# Designing a nanobody against ThiS, swap by swap

The target is ThiS from Streptomycetaceae, a small sulfur-carrier protein in thiamine biosynthesis. The site in question runs along a strand, through a glycine-rich loop and onto one face of a helix.

Target sequence: MSASKTASTTGPMTVSVNGEPRQLPGGTTLDLLVAELTPARSGVAAAVNEQVVPRGQWPATPLDDGDRVEVLTAVQGG

Starting nanobody (VHH, 120 residues): QVQLQESGGGLVQPGGSLRLSCTASESSSSIILMGWYRQISGKERELVARIWIVGGRTDYSDSVKGRFTITRDNTKNTVYLQMNSLKRGDTAVYYCNAWLRLGPGLEEIWGQGTQVTVSS

Numbering runs sequentially along each chain, without an antibody scheme. Nothing here was measured: every structure and outcome is a prediction. A script chose the swaps, and each design was built on and compared with the best one so far, called the reference.

On the target, the strand covers P21 to P25, the loop covers G26 to T29, and the helix presents D31, L32, A35 and E36. In the starting model, the binder's L33, W52 and W99 gathered around target P25. Binder R50 and R57 hydrogen-bonded to the loop backbone, binder R101 formed a salt bridge with target E36, and framework L47 rested against target T10.

## Design 1: G105D

For the G105D variant, we'd expect binding on par with the reference's. The CDR3 glycine had no consistent contact with the target, and the aspartate only grazed target R22, too lightly to count as a salt bridge. Elsewhere, binder I32 picked up target E36 while binder W52 let go of target G27. These small shifts may have cancelled out, and the starting design remained the reference.

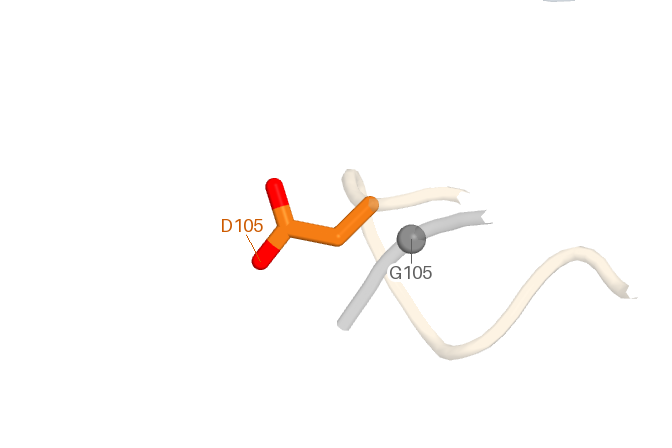
G105D, with no target residue near enough to draw; close-ups show the old side chain in gray, the new one in orange and target residues in blue. Each close-up shows one of several predicted models, with close polar atoms joined by dashes; a bond that most other predictions lack is treated as absent in the text.

## Design 2: W99V

In the W99V variant, predicted recognition of the target was poorer. The CDR3 tryptophan had lain across target P12, Q23, L24 and P25. With valine, the binder could not be placed reliably, so there were no new contacts to inspect. Valine is short and branches close to the backbone, so it may have been unable to reach the strand. The swap was dropped.

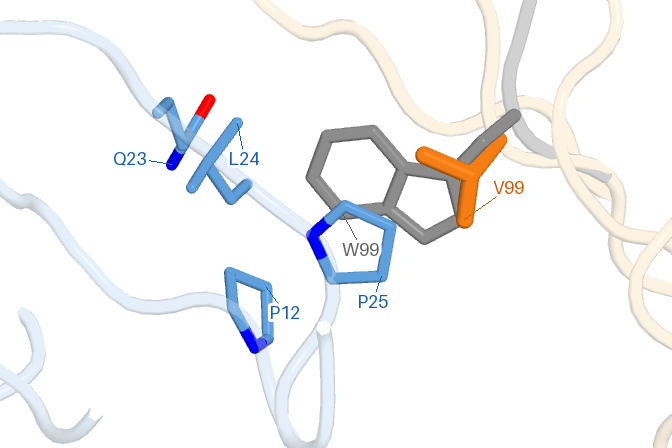
W99V laid onto the earlier pose, with target P12, Q23, L24 and P25.

## Design 3: L33A

One would expect the L33A variant to bind the target more weakly than the reference. This CDR1 leucine sat against target P25, and the alanine version gave no trustworthy complex. A proline ring offers a compact nonpolar surface, and cutting leucine back to a methyl group probably left part of it uncovered. Leucine stayed.

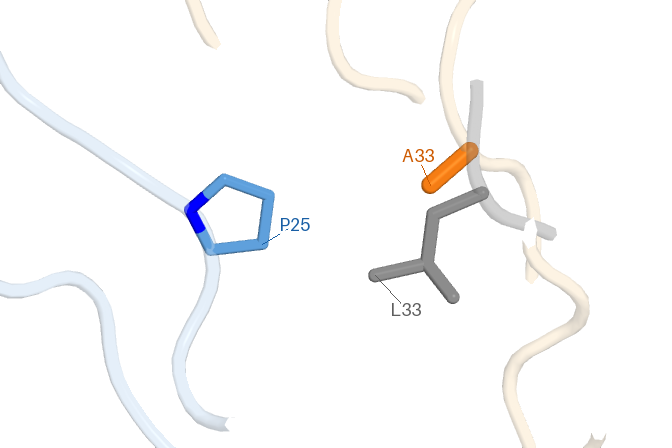
L33A, shown with target P25.

## Design 4: W99Q

Predicted binding with W99Q improved. Of the tryptophan's partners, the glutamine kept only target P25. Meanwhile, binder R101 came to lie along target R22 and hydrogen-bonded to the backbone of target Q23, despite bringing two positive charges close together.

My reading is that glutamine was long enough to reach the proline, which valine may not have been, yet slim enough to let CDR3 settle against the strand. A residue that touches a lot of the target can still be worth replacing. W99Q became the reference.

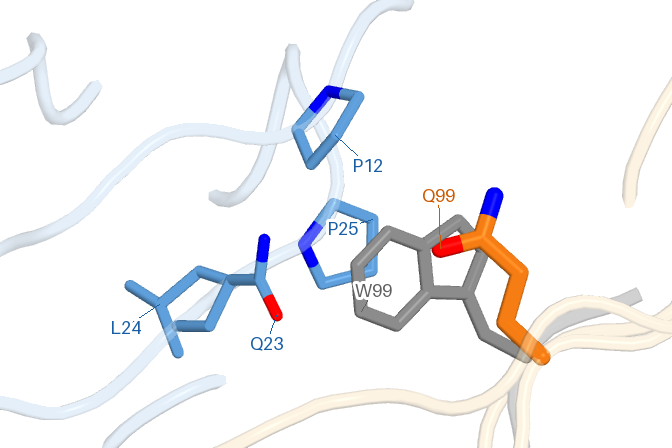
W99Q, shown with target P12, Q23, L24 and P25.

## Design 5: G105D on the W99Q background

In this G105D variant, modelled recognition of the target was improved over the reference. Glycine and aspartate both just brushed target Q23, and the one new contact was over in CDR2, where binder V54 met target A35.

The local contacts don't explain the gain. Aspartate is less flexible than glycine and may have steadied the shape CDR3 took with Q99. Since the same swap had been neutral alongside W99, its value evidently depended on the background. The reference now carried W99Q+G105D.

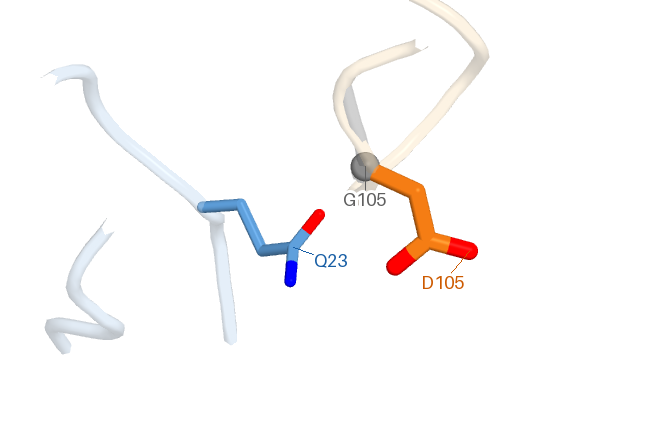
G105D, shown with target Q23.

## Design 6: R101L

Once R101L was introduced, the predicted interaction weakened sharply. The CDR3 arginine had tied two parts of the site together, contacting target R22 and the Q23 backbone on the strand while salt-bridging to E36 on the helix. Leucine lay against target L24 and E36 but could supply neither polar bond.

Binder L47 gained target T10 and binder W52 gained P25 and T28, while binder V54 lost target A35 and binder R57 lost L32. Apparently neither the added packing nor relief from the like charge of target R22 made up for these losses. The swap was rejected.

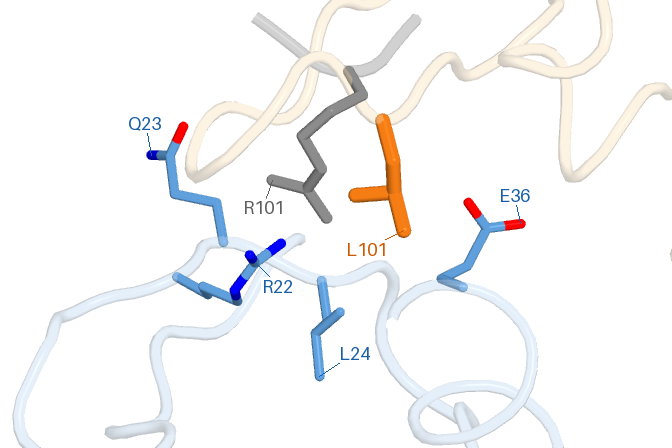
R101L, shown with target R22, Q23, L24 and E36.

## Design 7: S28I+V54R+L102V

For the S28I+V54R+L102V variant, we'd expect binding to be much weaker than the reference's. Binder S28 in CDR1 and L102 in CDR3 had no regular partners on the target, whereas V54 touched target A35. The variant gave no dependable binding mode. That made position 54 the natural suspect, though a triple swap can't settle the matter. None of the three was kept.

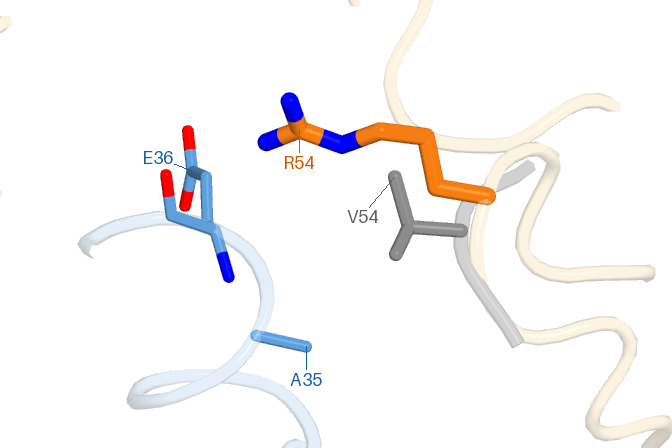
V54R from the triple swap, laid onto the earlier pose, with target A35 and E36.

## Design 8: V54R

In the V54R variant, computed recognition of the target was far poorer. Again the binder found no convincing position, so this swap alone was enough to reproduce the previous setback. It traded a small nonpolar contact with target A35 for a long, charged side chain, which this version of the binder may have been unable to accommodate against the helix. The reference was unchanged.

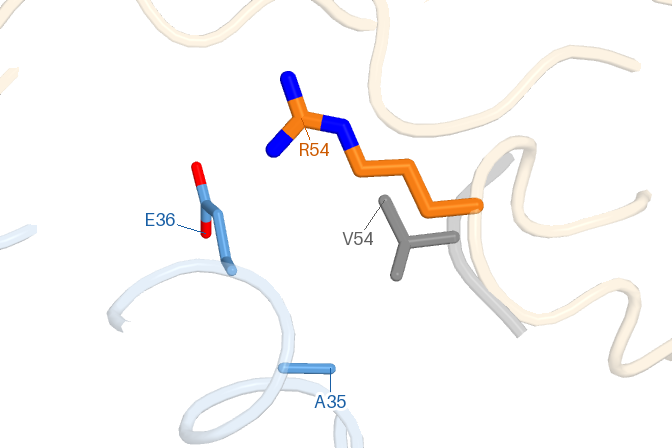
V54R alone, laid onto the earlier pose, with target A35 and E36.

## Design 9: W52Y

One would expect the W52Y variant to bind much more weakly than the reference. The CDR2 tryptophan rested on target L32, and with tyrosine the model no longer settled on a complex. Tyrosine is aromatic too, but its ring is smaller and ends in a polar hydroxyl. The broad indole face probably suited this nonpolar patch better, and tryptophan stayed.

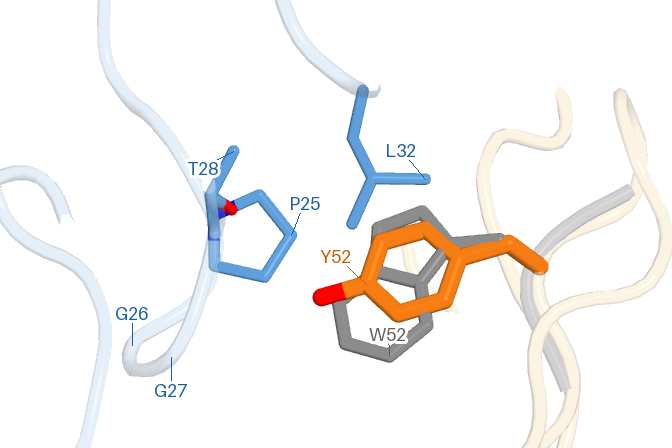
W52Y laid onto the earlier pose, with target P25, G26, G27, T28 and L32.

## Design 10: L33S+R50K+R101H

Predicted binding with L33S+R50K+R101H worsened greatly. All three positions had been in contact: binder L33 with target P25, R50 with the target G26 backbone, and R101 with both strand and helix. No reliable arrangement emerged for the variant.

Serine offers little nonpolar surface, lysine has fewer hydrogen-bonding options than arginine, and histidine is shorter and mostly uncharged. Any of these could have mattered, and the blame can't be divided. The set was discarded.

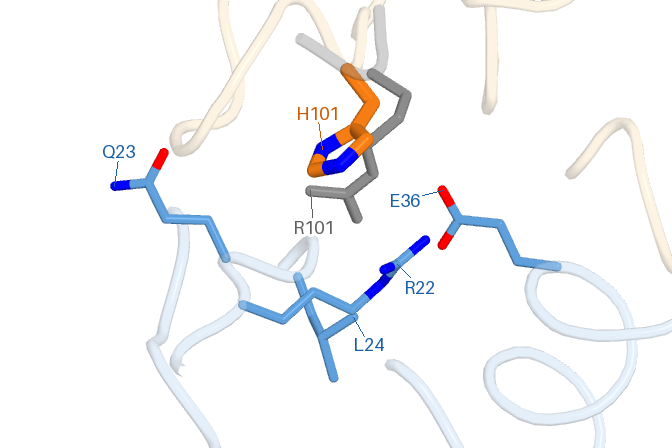
R101H from the triple swap, laid onto the earlier pose, with target R22, Q23, L24 and E36.

## Design 11: R57F+R101Q+P104L

In the R57F+R101Q+P104L variant, modelled recognition was far poorer than in the reference. Binder R57 in CDR2 had hydrogen-bonded to target T29 and leaned on target L32, while P104 in CDR3 had made a main-chain hydrogen bond with target Q23. The variant's placement was too uncertain to read.

Phenylalanine's side chain can't donate that bond to T29, glutamine can't salt-bridge to target E36, and losing proline may loosen CDR3. Each is plausible, none was isolated, and the reference stood.

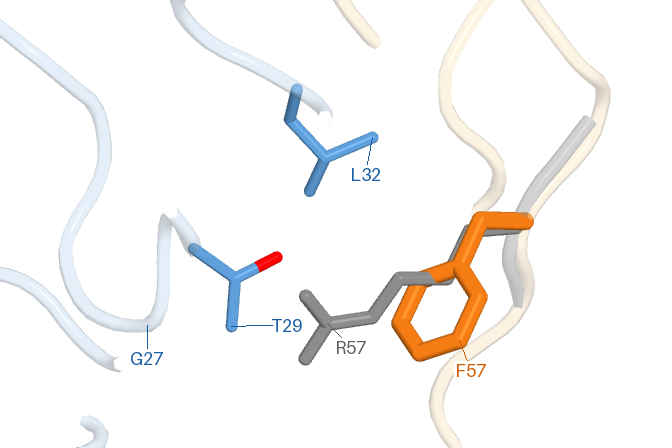
R57F from the triple swap, laid onto the earlier pose, with target G27, T29 and L32.

## Design 12: R50Q

Once R50Q was introduced, the predicted interaction weakened. The CDR2 arginine had hydrogen-bonded to the backbone of target G26, whereas glutamine made no lasting contact. Binder W52 added contacts with target P25 and T28, but these did not compensate. A glycine-rich loop mostly offers backbone to bind, and arginine's reach and guanidinium group probably served it better. Arginine was retained.

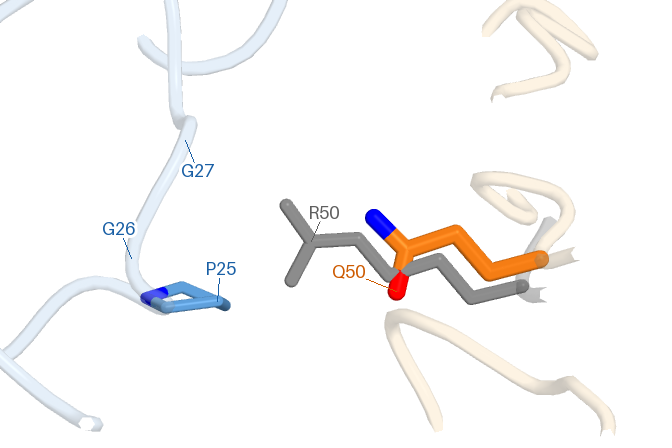
R50Q, shown with target P25, G26 and G27.

## Design 13: S28I

For the S28I variant, we'd expect binding about level with the reference's. Neither serine nor isoleucine engaged the target from this CDR1 position, so the extra nonpolar surface had no partner. This also suggested that S28I had been a bystander in design 7. It was not carried forward.

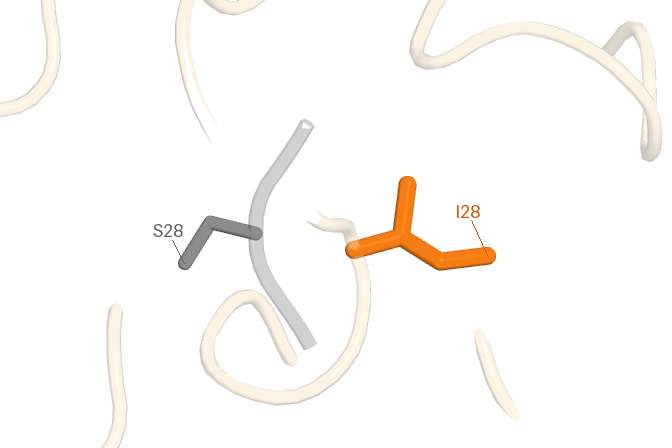
S28I, with no target residue near enough to draw.

## Design 14: I32R

In the I32R variant, predicted recognition of the target was much poorer. The CDR1 isoleucine had nestled against target P25 and E36, and the arginine version could not be positioned with confidence.

An arginine near a glutamate looks attractive, but target E36 was already paired with binder R101, and target R22 was nearby. The swap may have crowded in another positive charge while giving up a snug contact with the proline. Isoleucine stayed.

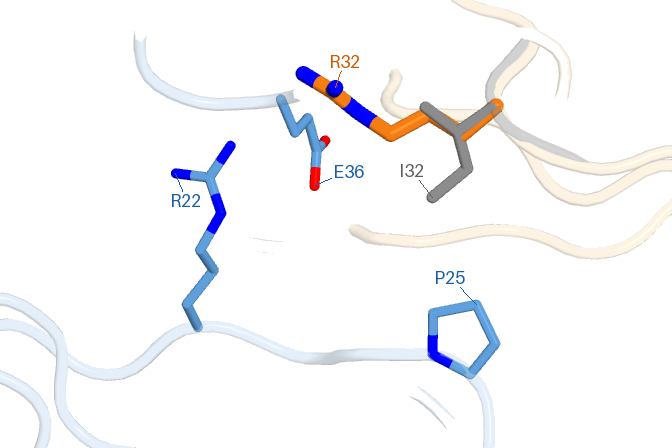
I32R laid onto the earlier pose, with target R22, P25 and E36.

## Design 15: V54R+G55L+L100R

One would expect the V54R+G55L+L100R variant to bind the target more tightly than the reference. Where valine had touched target A35, binder R54 hydrogen-bonded to that residue's backbone. Position 55 went from a glycine with no partner to a leucine lying across target D31, L32 and A35. Position 100 in CDR3 stayed out of the interface, and binder W52 added target P25 and T28.

V54R had been very damaging alone, so its companions changed the picture. Perhaps L55 took over the nonpolar contact with the helix and left R54 free to bond to the backbone. Neither G55L nor L100R was tested separately, so the credit belongs to the set. All three entered the reference.

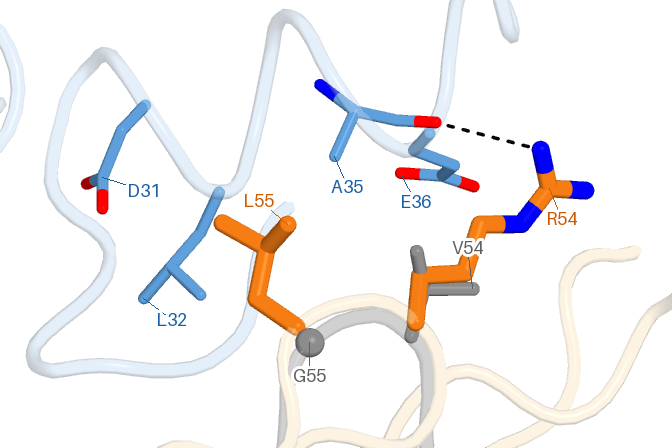
V54R and G55L, shown with target D31, L32, A35 and E36.

## Design 16: L102V

Predicted binding with L102V held. Neither leucine nor valine made a persistent contact with the target, even though the neighbouring binder R101 was heavily involved. Trimming an unengaged side chain seems to have cost nothing, and the reference kept its leucine.

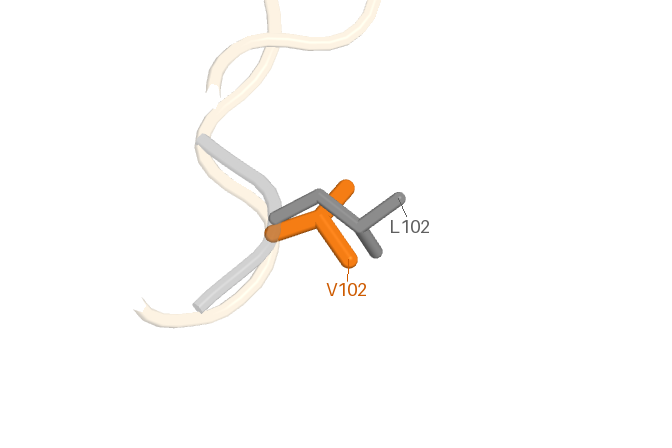
L102V, with no target residue near enough to draw.

## Design 17: S30N

In the S30N variant, computed recognition was about equal to that of the reference. This exchanged one small polar residue for another in CDR1, and neither engaged the target. Asparagine's amide found no target partner, and the swap was left out.

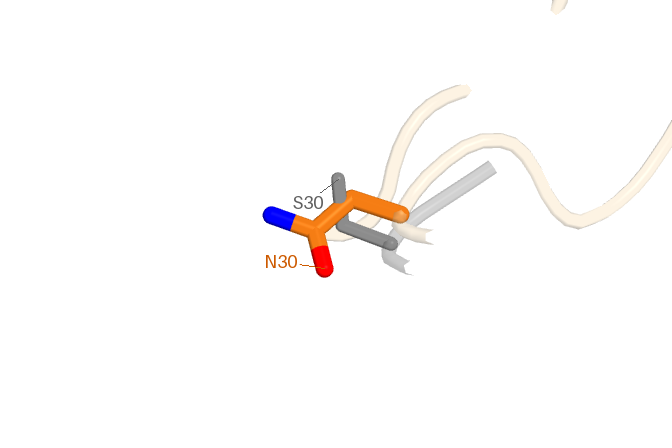
S30N, with no target residue near enough to draw.

## Design 18: I31F

Once I31F was introduced, the predicted interaction persisted essentially unaltered. Both side chains at this CDR1 position stayed clear of the target. The hydrogen bond from binder R54 to the target A35 backbone disappeared without an evident penalty, which suggests it was not the main source of the gain in design 15. The reference did not change.

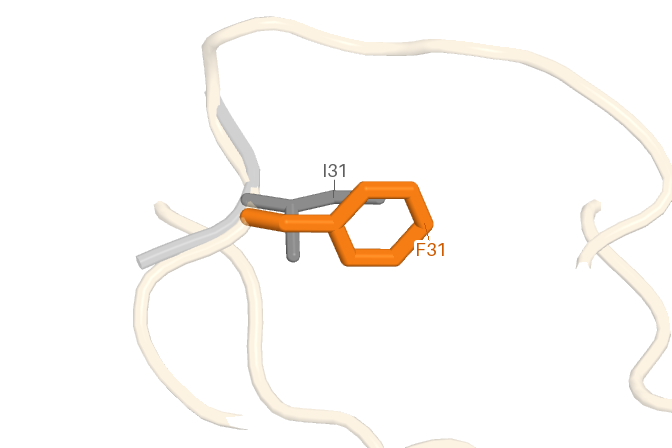
I31F, with no target residue near enough to draw.

## Design 19: T58I

For the T58I variant, we'd expect binding on par with the reference's. Neither threonine nor isoleucine at this CDR2 position held any contact with the target. Next door, binder R57 lost its salt bridge with target D31, so that pairing may contribute little by itself. The swap was not adopted.

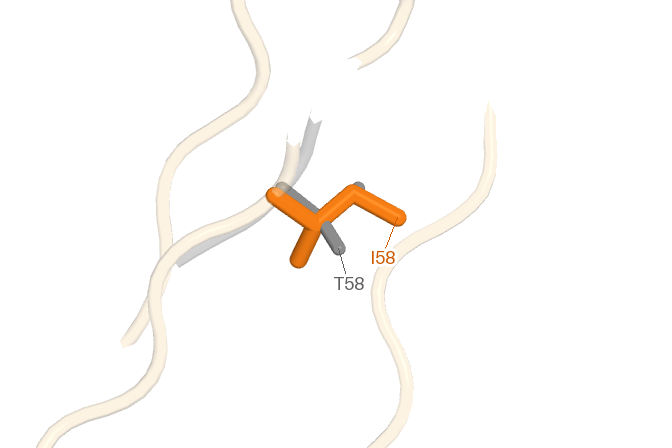
T58I, with no target residue near enough to draw.

## What this target wants from a binder

The best design overall was design 15, carrying V54R+G55L+W99Q+L100R+G105D. It was predicted to bind far better than the starting nanobody, with a confidently modelled interface.

Final sequence: QVQLQESGGGLVQPGGSLRLSCTASESSSSIILMGWYRQISGKERELVARIWIRLGRTDYSDSVKGRFTITRDNTKNTVYLQMNSLKRGDTAVYYCNAQRRLGPDLEEIWGQGTQVTVSS

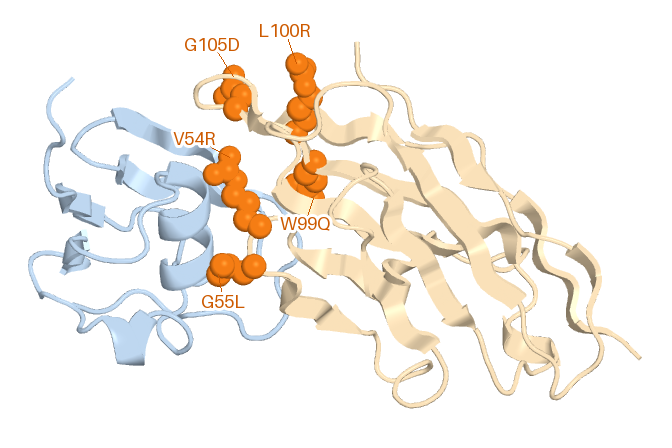
The whole final complex, with the target in pale blue, the binder in pale orange and the side chains that differ from the start as orange spheres.

The predictions favor a largely nonpolar cradle around target P25, formed here by binder I32, L33, W52, Q99 and L106. They favor sizeable aliphatic side chains at binder positions 32 and 33, tryptophan at 52 to reach target L32 as well, and glutamine over tryptophan or valine at 99. Aspartate at 105 helped once Q99 was present.

Around that core, they favor well-placed polar bonds. Binder R101 linked the target Q23 backbone to E36, R50 held the target G26 backbone, and R57 bonded to target T29, although R57 was never swapped alone. Binder P104 and L106 added hydrogen bonds to target Q23 through their backbones. On the helix, the models favor leucine at binder position 55 and arginine at 54, but only as tested, together with R100.

The changes to avoid, on these predictions, are shrinking binder L33 or W52, replacing R50 or R101, putting arginine at 32, and introducing R54 by itself. Binder positions 28, 30, 31, 58 and 102 tolerated the swaps tried but offered no predicted gain.